Engineer: Which surface of the target, an ArsR family transcriptional regulator, does this nanobody cover? Both chains are numbered sequentially, without antibody numbering.
Target: MPKISTEKKDKIKEQIIFYLYSIFPKQIFTSDIAKELARDEEFIKDLLRDLEKNELVVKIKKNPQGTEYIRRSRWRISNKAHEIYQRSQKKSFTSEDI
Starting nanobody: QVQLQESGGGLVQAGGSLRLSCAASGSIDEDYYMGWYRQAPGKQRELLASIFYDGDTFYADSVKDRFTISRDNAKNTVYLQINSLKPEDTAVYYCNSGDALDLSPGSDYWGQGTQVTVSS

Here is the predicted structure of the unmutated complex.
């Protein structure tokens, strides 16, 4: 994979959060996030692991019967990140051009 | 197919409480979620609370201290307890359900809505 700056990784992480926010309460597989953002799946997986470590996304590994999905992980925005993003949207409710 | 039937809305004085109910026909399968939205005149529809198949819950920041979502699995029914009501809570409240993995447009089910009116 080509080297990507920390700044560019952070922007792509923001795109992931925005996308997951926009589909909430839906969940989506890693491969489908990568397809949506037109990025390499292994790269998106690495970013998702970073976001999970920071409690900004939730990895969903089990069905309601408690059996793990063996081959694929599903993701949604965390409650923490949803609240943060929603508050940020409220603070920018009044546009700078008002 | 899932059909949703809401009840429990009405006219209430400020500071009062209501319990909204949403009964689902059919089974809530392994990936379904249920939730509540509201829409006041001239405003966009607002997500208030969700409950996921694993029991995890979400609350919008604006209501998290006053609203409680719960589920009775035996009755396929989700409830929204709405406390300390304010005139700005006046809206049509909608129940929603869907398969969490189905992103197809129009894949979710919606009730017809129940009016909540809060008088001062």
């Amino acid at each position: 994979m080509p080297k990507i700056s920390t700044e560019k990784k952070d922007k792509i992480k923001e795109q992931i959060i925005f996308y997951l926010y926009s589909i909430f309460p839906k969940q989506i597989f890693t491969s489908d996030i990568a397809k949506e953002l037109a990025r390499d799946e292994e790269f998106i997986k690495d970013l998702l692991r970073d976001l999970e470590k920071n409690e900004l996304v939730v990895k969903i590994k089990k069905n309601p019967q408690g059996t793990e999905y063996i081959r694929r992980s599903r993701w949604r925005i965390s409650n923490k990140a949803h609240e943060i993003y929603q508050r940020s949207q409220k603070k920018s409710f009044t546009s700078e051009d008002i | 197919q899932v059909q949703l039937q809401e009840s429990g809305g009405g006219l209430v004085q400020a500071g009062g409480s209501l319990r909204l109910s949403c009964a689902a026909s059919g089974s809530i399968d392994e990936d379904y979620y249920m939730g509540w939205y509201r829409q006041a005149p001239g405003k966009q529809r607002e997500l208030l609370a969700s409950i996921f198949y694993d029991g995890d819950t979400f609350y919008a920041d604006s209501v998290k201290d006053r609203f409680t979502i719960s589920r009775d699995n035996a009755k396929n029914t989700v409830y929204l307890q709405i406390n300390s009501l304010k005139p700005e809570d006046t809206a049509v409240y909608y129940c929603n359900s869907g398969d969490a993995l189905d992103l197809s447009p129009g894949s979710d089910y919606w009730g017809q809505g129940t009016q909540v009116t809060v008088s001062s």

Analyst: It covers the target's F24–F29 loop, a second loop around P64, strand residues R74 and R76, and the helix carrying N79 and E83. All structures and changes in binding here are computed, not measured.

Engineer: Each round substitutes nanobody residues in the reference, the best design so far. Would you expect F52→Q with L101→E to destabilise the complex?

Analyst: Yes, it is likely greatly destabilised, with no reliable pose. In CDR2, F52 lies against target F24, P25 and R76; in CDR3, L101 meets target Q27, F29 and R74. Polar replacements plausibly suit these partly greasy surfaces poorly.

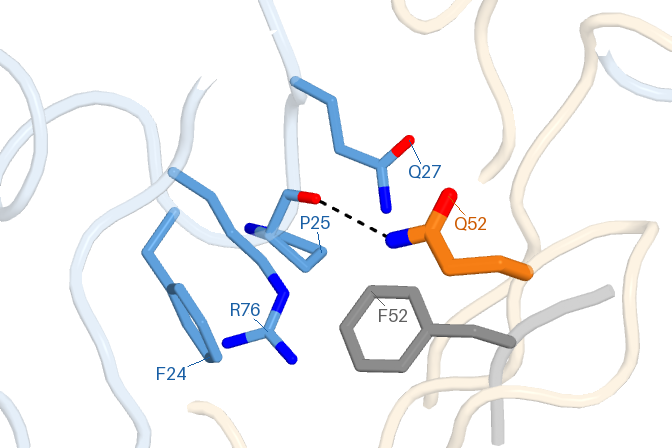
F52→Q beside target F24, P25, Q27 and R76, with the old side chain gray, the new orange and the target blue. Here and below, any dashes link polar atoms that lie close in one sampled model; the discussion ignores those that don't recur across predictions.

Engineer: Does binding get worse or better with D29→S, F52→Y and Y53→S?

Analyst: Better, most likely, and this becomes the reference. Y52 trades target F24 for Q27 and hydrogen-bonds to the P25 backbone, something phenylalanine's side chain cannot do. S53 keeps target P64 but gives up N63 and R74. Position 29, in CDR1, makes no lasting contact either way. The credit cannot be divided.

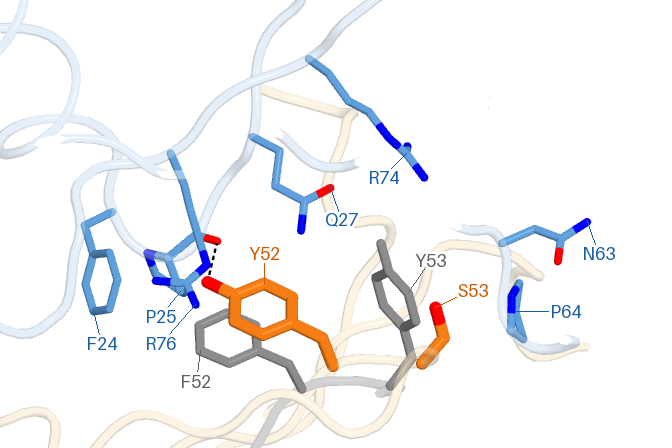
F52→Y and Y53→S with target P25, Q27, P64, R74 and R76.

Engineer: Would L101→M with S107→G hurt the nanobody's grip?

Analyst: No, predicted binding holds about steady, so the reference stays. Flexible M101 keeps leucine's partners and adds target I28, while G107 loses only a glancing touch on target K26.

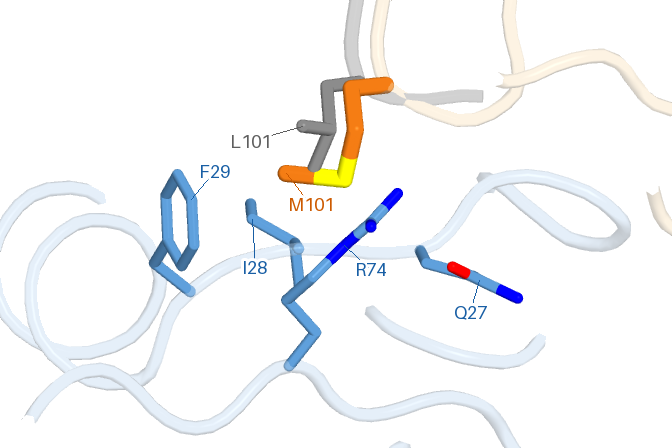
L101→M among target Q27, I28, F29 and R74.

Engineer: Should S53→Y with A100→L destabilise the complex?

Analyst: Yes, it is likely destabilised, and neither is kept. Y53 loses target P64, and neighbouring Y52 loses target Q27. L100 merely repeats alanine's contact and backbone hydrogen bond with Q27, so the added bulk seems to buy nothing.

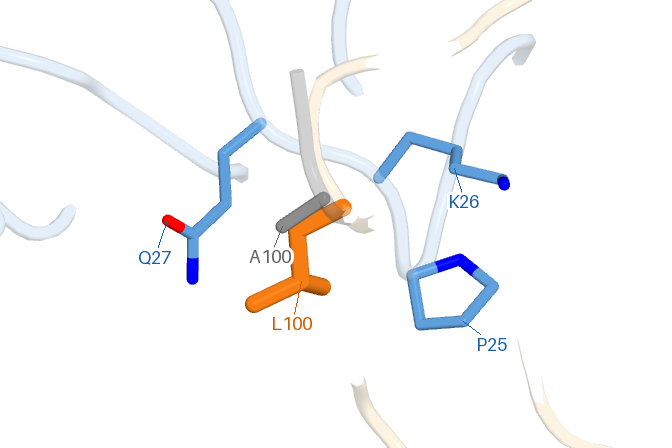
A100→L beside target P25, K26 and Q27.

Engineer: Is binding worse or better with Y33→R, Y52→F and P105→S?

Analyst: Much worse, most likely, and no dependable pose emerges. In CDR1, Y33 rests on target P25 and K26, where arginine would bring positive charge near a lysine. F52 also lacks the bonding hydroxyl, while P105 has no stable contact to lose.

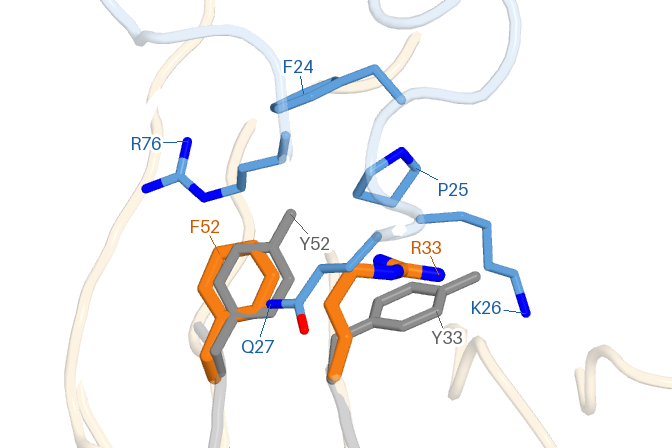
Y52→F and Y33→R laid onto the earlier pose, near target F24, P25, K26, Q27 and R76.

Engineer: Would Y33→K with S53→A weaken the grip?

Analyst: Yes, severely in the prediction, which finds no trustworthy pose. Again a positive side chain replaces the ring beside target K26. Alanine is a modest change next to target P64, so I suspect position 33 more.

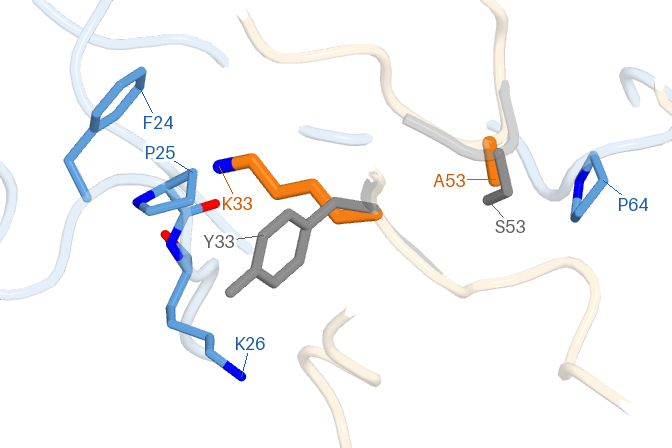
Y33→K and S53→A laid onto the earlier pose, near target F24, P25, K26 and P64.

Engineer: Would you expect Y52→F with S53→Y to destabilise the complex?

Analyst: No, stability likely stays about the same, and the reference stands. F52 loses target Q27 and the P25 hydrogen bond, but Y53 touches P64 and bonds to R74 and the K62 backbone, perhaps compensating. Tyrosine at 53 thus seems to depend on its surroundings. This restores the starting pair, which also cautions against crediting the earlier gain to Y52 alone.

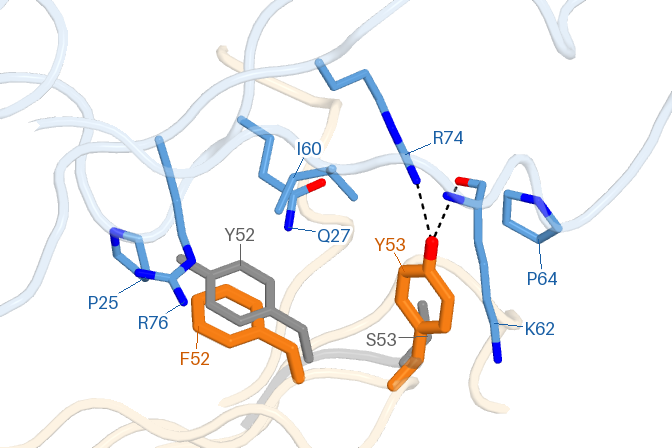
Y52→F and S53→Y with target P25, Q27, K62, P64, R74 and R76.

Engineer: Does binding worsen or improve with Y33→R, F58→N and G106→S?

Analyst: It most likely worsens sharply, leaving no credible pose. Besides losing the ring at 33, the nanobody loses CDR2's F58 against target F24, N79 and H82. Small, polar asparagine probably covers that patch poorly. G106 has no regular target partner.

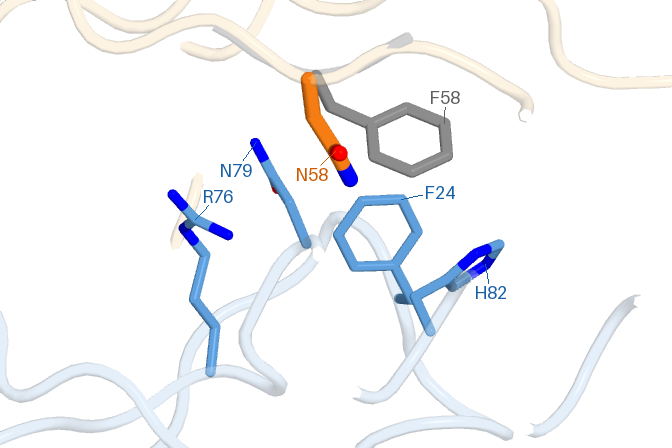
F58→N laid onto the earlier pose, near target F24, R76, N79 and H82.

Engineer: Would E30→I with D108→E hurt the grip?

Analyst: No, modelled binding is roughly unchanged, so neither carries forward. I30 touches target P64 as glutamate does. E108 loses the salt bridge to target K26, but nanobody S107 bonds to that lysine, and L103 gains target I28. The bridge looks replaceable.

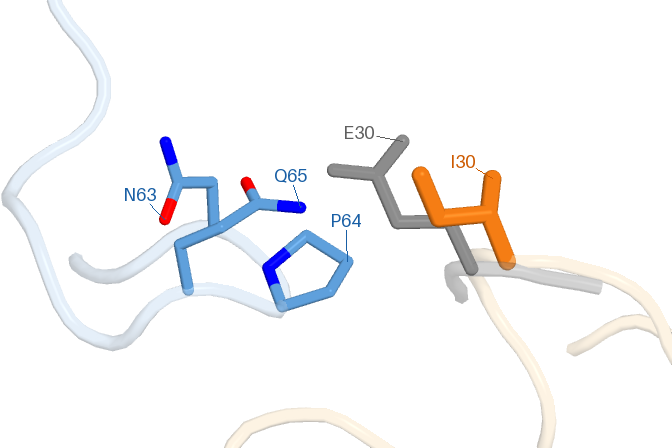
E30→I beside target N63, P64 and Q65.

Engineer: Do Y52→S and D108→S destabilise the complex?

Analyst: Yes, likely by a lot, and the pose becomes uncertain. Serine is too short to span target P25, Q27 and R76 as tyrosine does. Since losing the bridge to target K26 is tolerated in the previous round, the missing ring is the likelier cause.

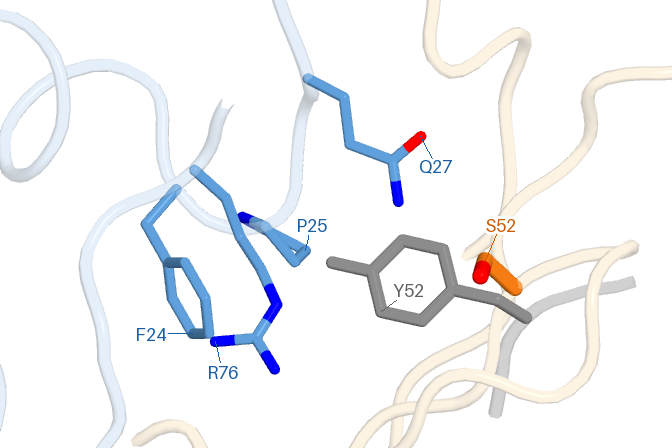
Y52→S beside target F24, P25, Q27 and R76.

Engineer: Worse or better with Y33→Q and D56→I?

Analyst: Far worse, most likely, with no convincing pose. Isoleucine removes CDR2's salt bridge to target R76, and glutamine removes the ring on target P25 and K26. Glutamine is neutral, so charge may not be the whole problem at 33, though D56→I could explain this loss too.

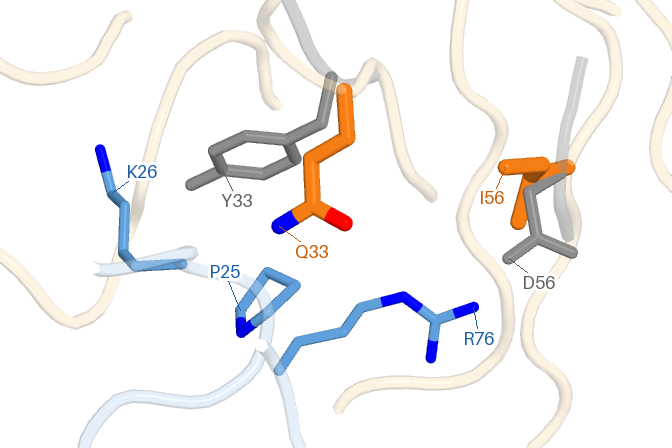
D56→I and Y33→Q laid onto the earlier pose, near target P25, K26 and R76.

Engineer: Would Y52→L with L103→Y loosen the grip?

Analyst: Yes, drastically in the prediction, which settles on no firm pose. Leucine offers target P25 neither a flat ring nor a hydroxyl. Tyrosine may also be too bulky where L103 meets target I23 and K26.

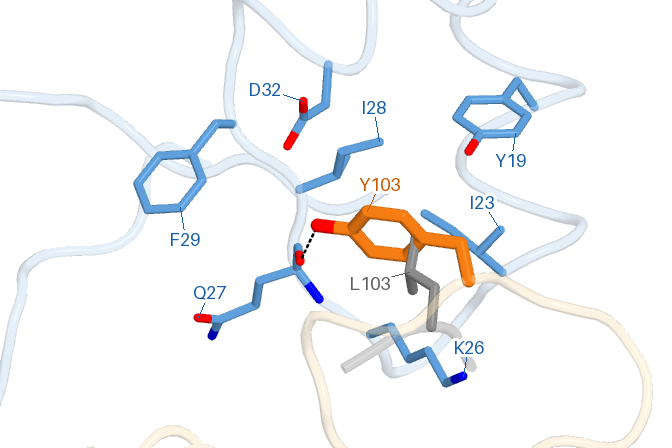
L103→Y with target Y19, I23, K26, I28 and D32.

Engineer: Would you expect D31→M, T57→S and F58→H to destabilise the complex?

Analyst: Yes, it is likely heavily destabilised. The pose shifts and all three positions disengage. Gone are D31's bonds to target Y69 and R74, T57's backbone bond to target N79, and F58's contacts around target F24. Histidine may be too polar there, but no single cause is isolated.

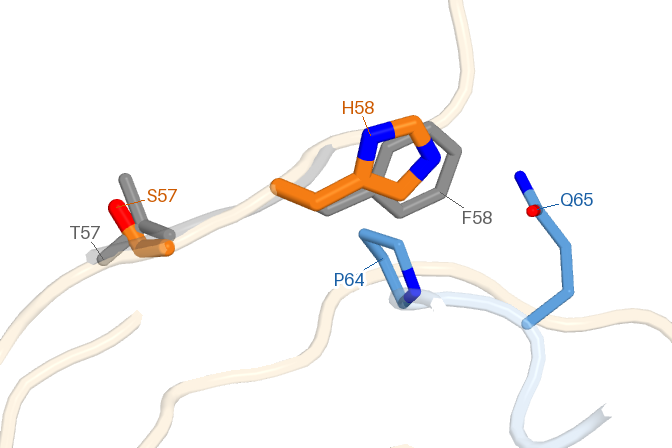
F58→H and T57→S with target P64 and Q65, the old binder laid onto the new pose.

Engineer: Is binding worse or better with Y52→M and D54→S?

Analyst: Much worse, most likely. M52 keeps target Q27 but loses P25 and R76, and nanobody D99 loses its backbone bond to target K26. S54 settles against target K62, which aspartate only brushes. That and other new contacts apparently cannot replace the ring.

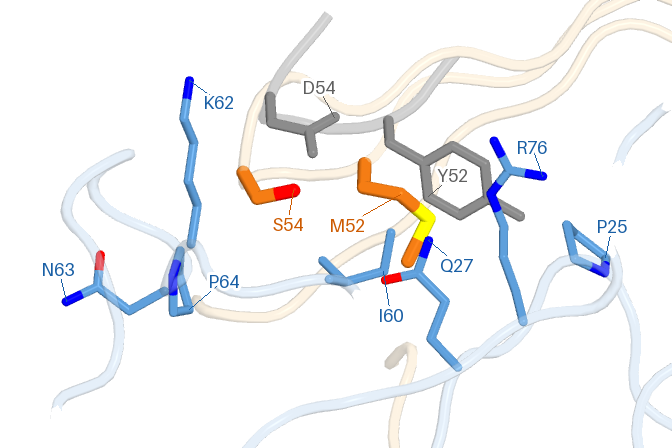
Y52→M and D54→S with target P25, Q27, K62, P64 and R76.

Engineer: Would D31→S with L101→M hurt the grip?

Analyst: No, it is predicted to improve it, giving a new reference. S31 gives up target Y69 and R74 for P64, while nanobody S53 and D54 gain hydrogen bonds to the P64 backbone. M101 holds target F29 and R74, and S107 replaces D108 at target K26. The earlier L101→M variant is neutral, so the smaller residue at 31 may help by letting that target loop sit closer.

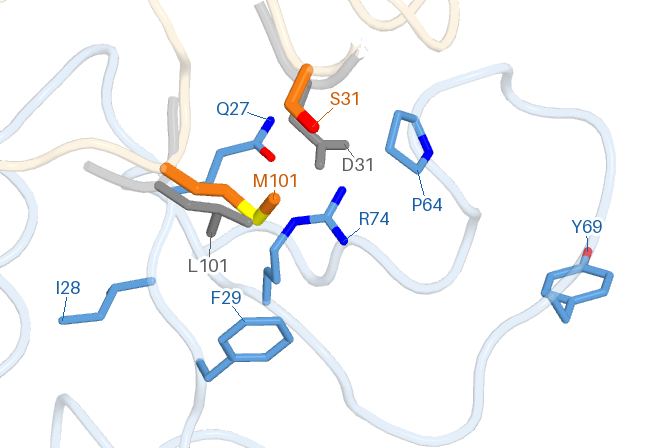
L101→M and D31→S with target Q27, F29, P64, Y69 and R74.

Engineer: Should F58→L with S107→G destabilise the complex?

Analyst: No, it is likely stabilised, and both are kept. L58 retains target F24, trading N79 and H82 for R76. Nanobody D54 gains a salt bridge to target R74, and D56 a hydrogen bond to target Q27. G107 drops the bond to target K26, and D61 its bridge to target R87. A smaller hydrophobic residue may seat CDR2 better, though glycine could contribute.

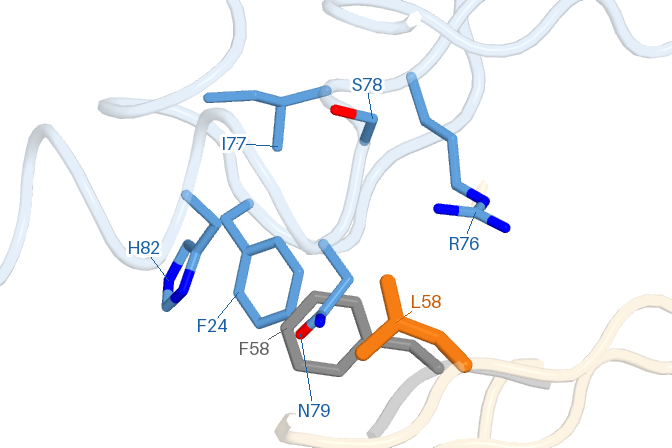
F58→L with target F24, R76, N79 and H82.

Engineer: Which design comes out best overall?

Analyst: That last one, combining D29→S, D31→S, F52→Y, Y53→S, F58→L, L101→M and S107→G. Its predicted binding is far better than the start's, and the interface is modelled with confidence.
Final nanobody: QVQLQESGGGLVQAGGSLRLSCAASGSISESYYMGWYRQAPGKQRELLASIYSDGDTLYADSVKDRFTISRDNAKNTVYLQINSLKPEDTAVYYCNSGDAMDLSPGGDYWGQGTQVTVSS

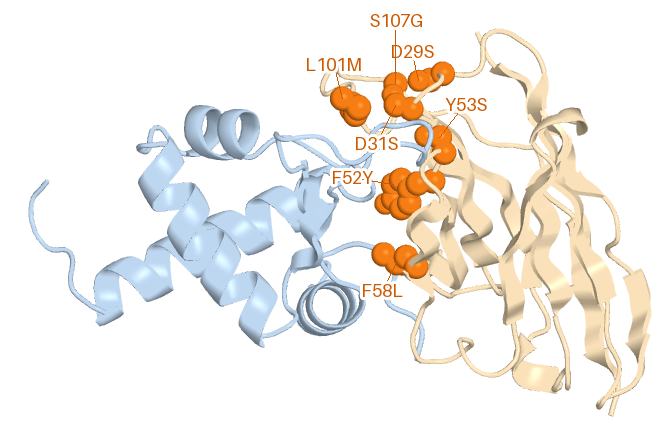
The whole final complex, target pale blue and nanobody pale orange, with side chains that differ from the start as orange spheres.

Engineer: So what does this target want from a binder?

Analyst: The predictions favor aromatic rings at nanobody 33 and 52 against target P25, with tyrosine at 52 also bonding to its backbone. They favor hydrophobic side chains at 47 and 58 against target F24, at 101 against F29, and at 103 near I28. Aspartates at 54 and 56 complement target R74 and R76, serines at 31 and 53 fit beside target P64, and the CDR3 backbone bonds to target K26 and Q27.

Avoid losing either ring, placing positive charge at 33, or making 58 or 101 polar. Those warnings are inferences from combined substitutions. Salt bridges from 31 and 108 appear dispensable.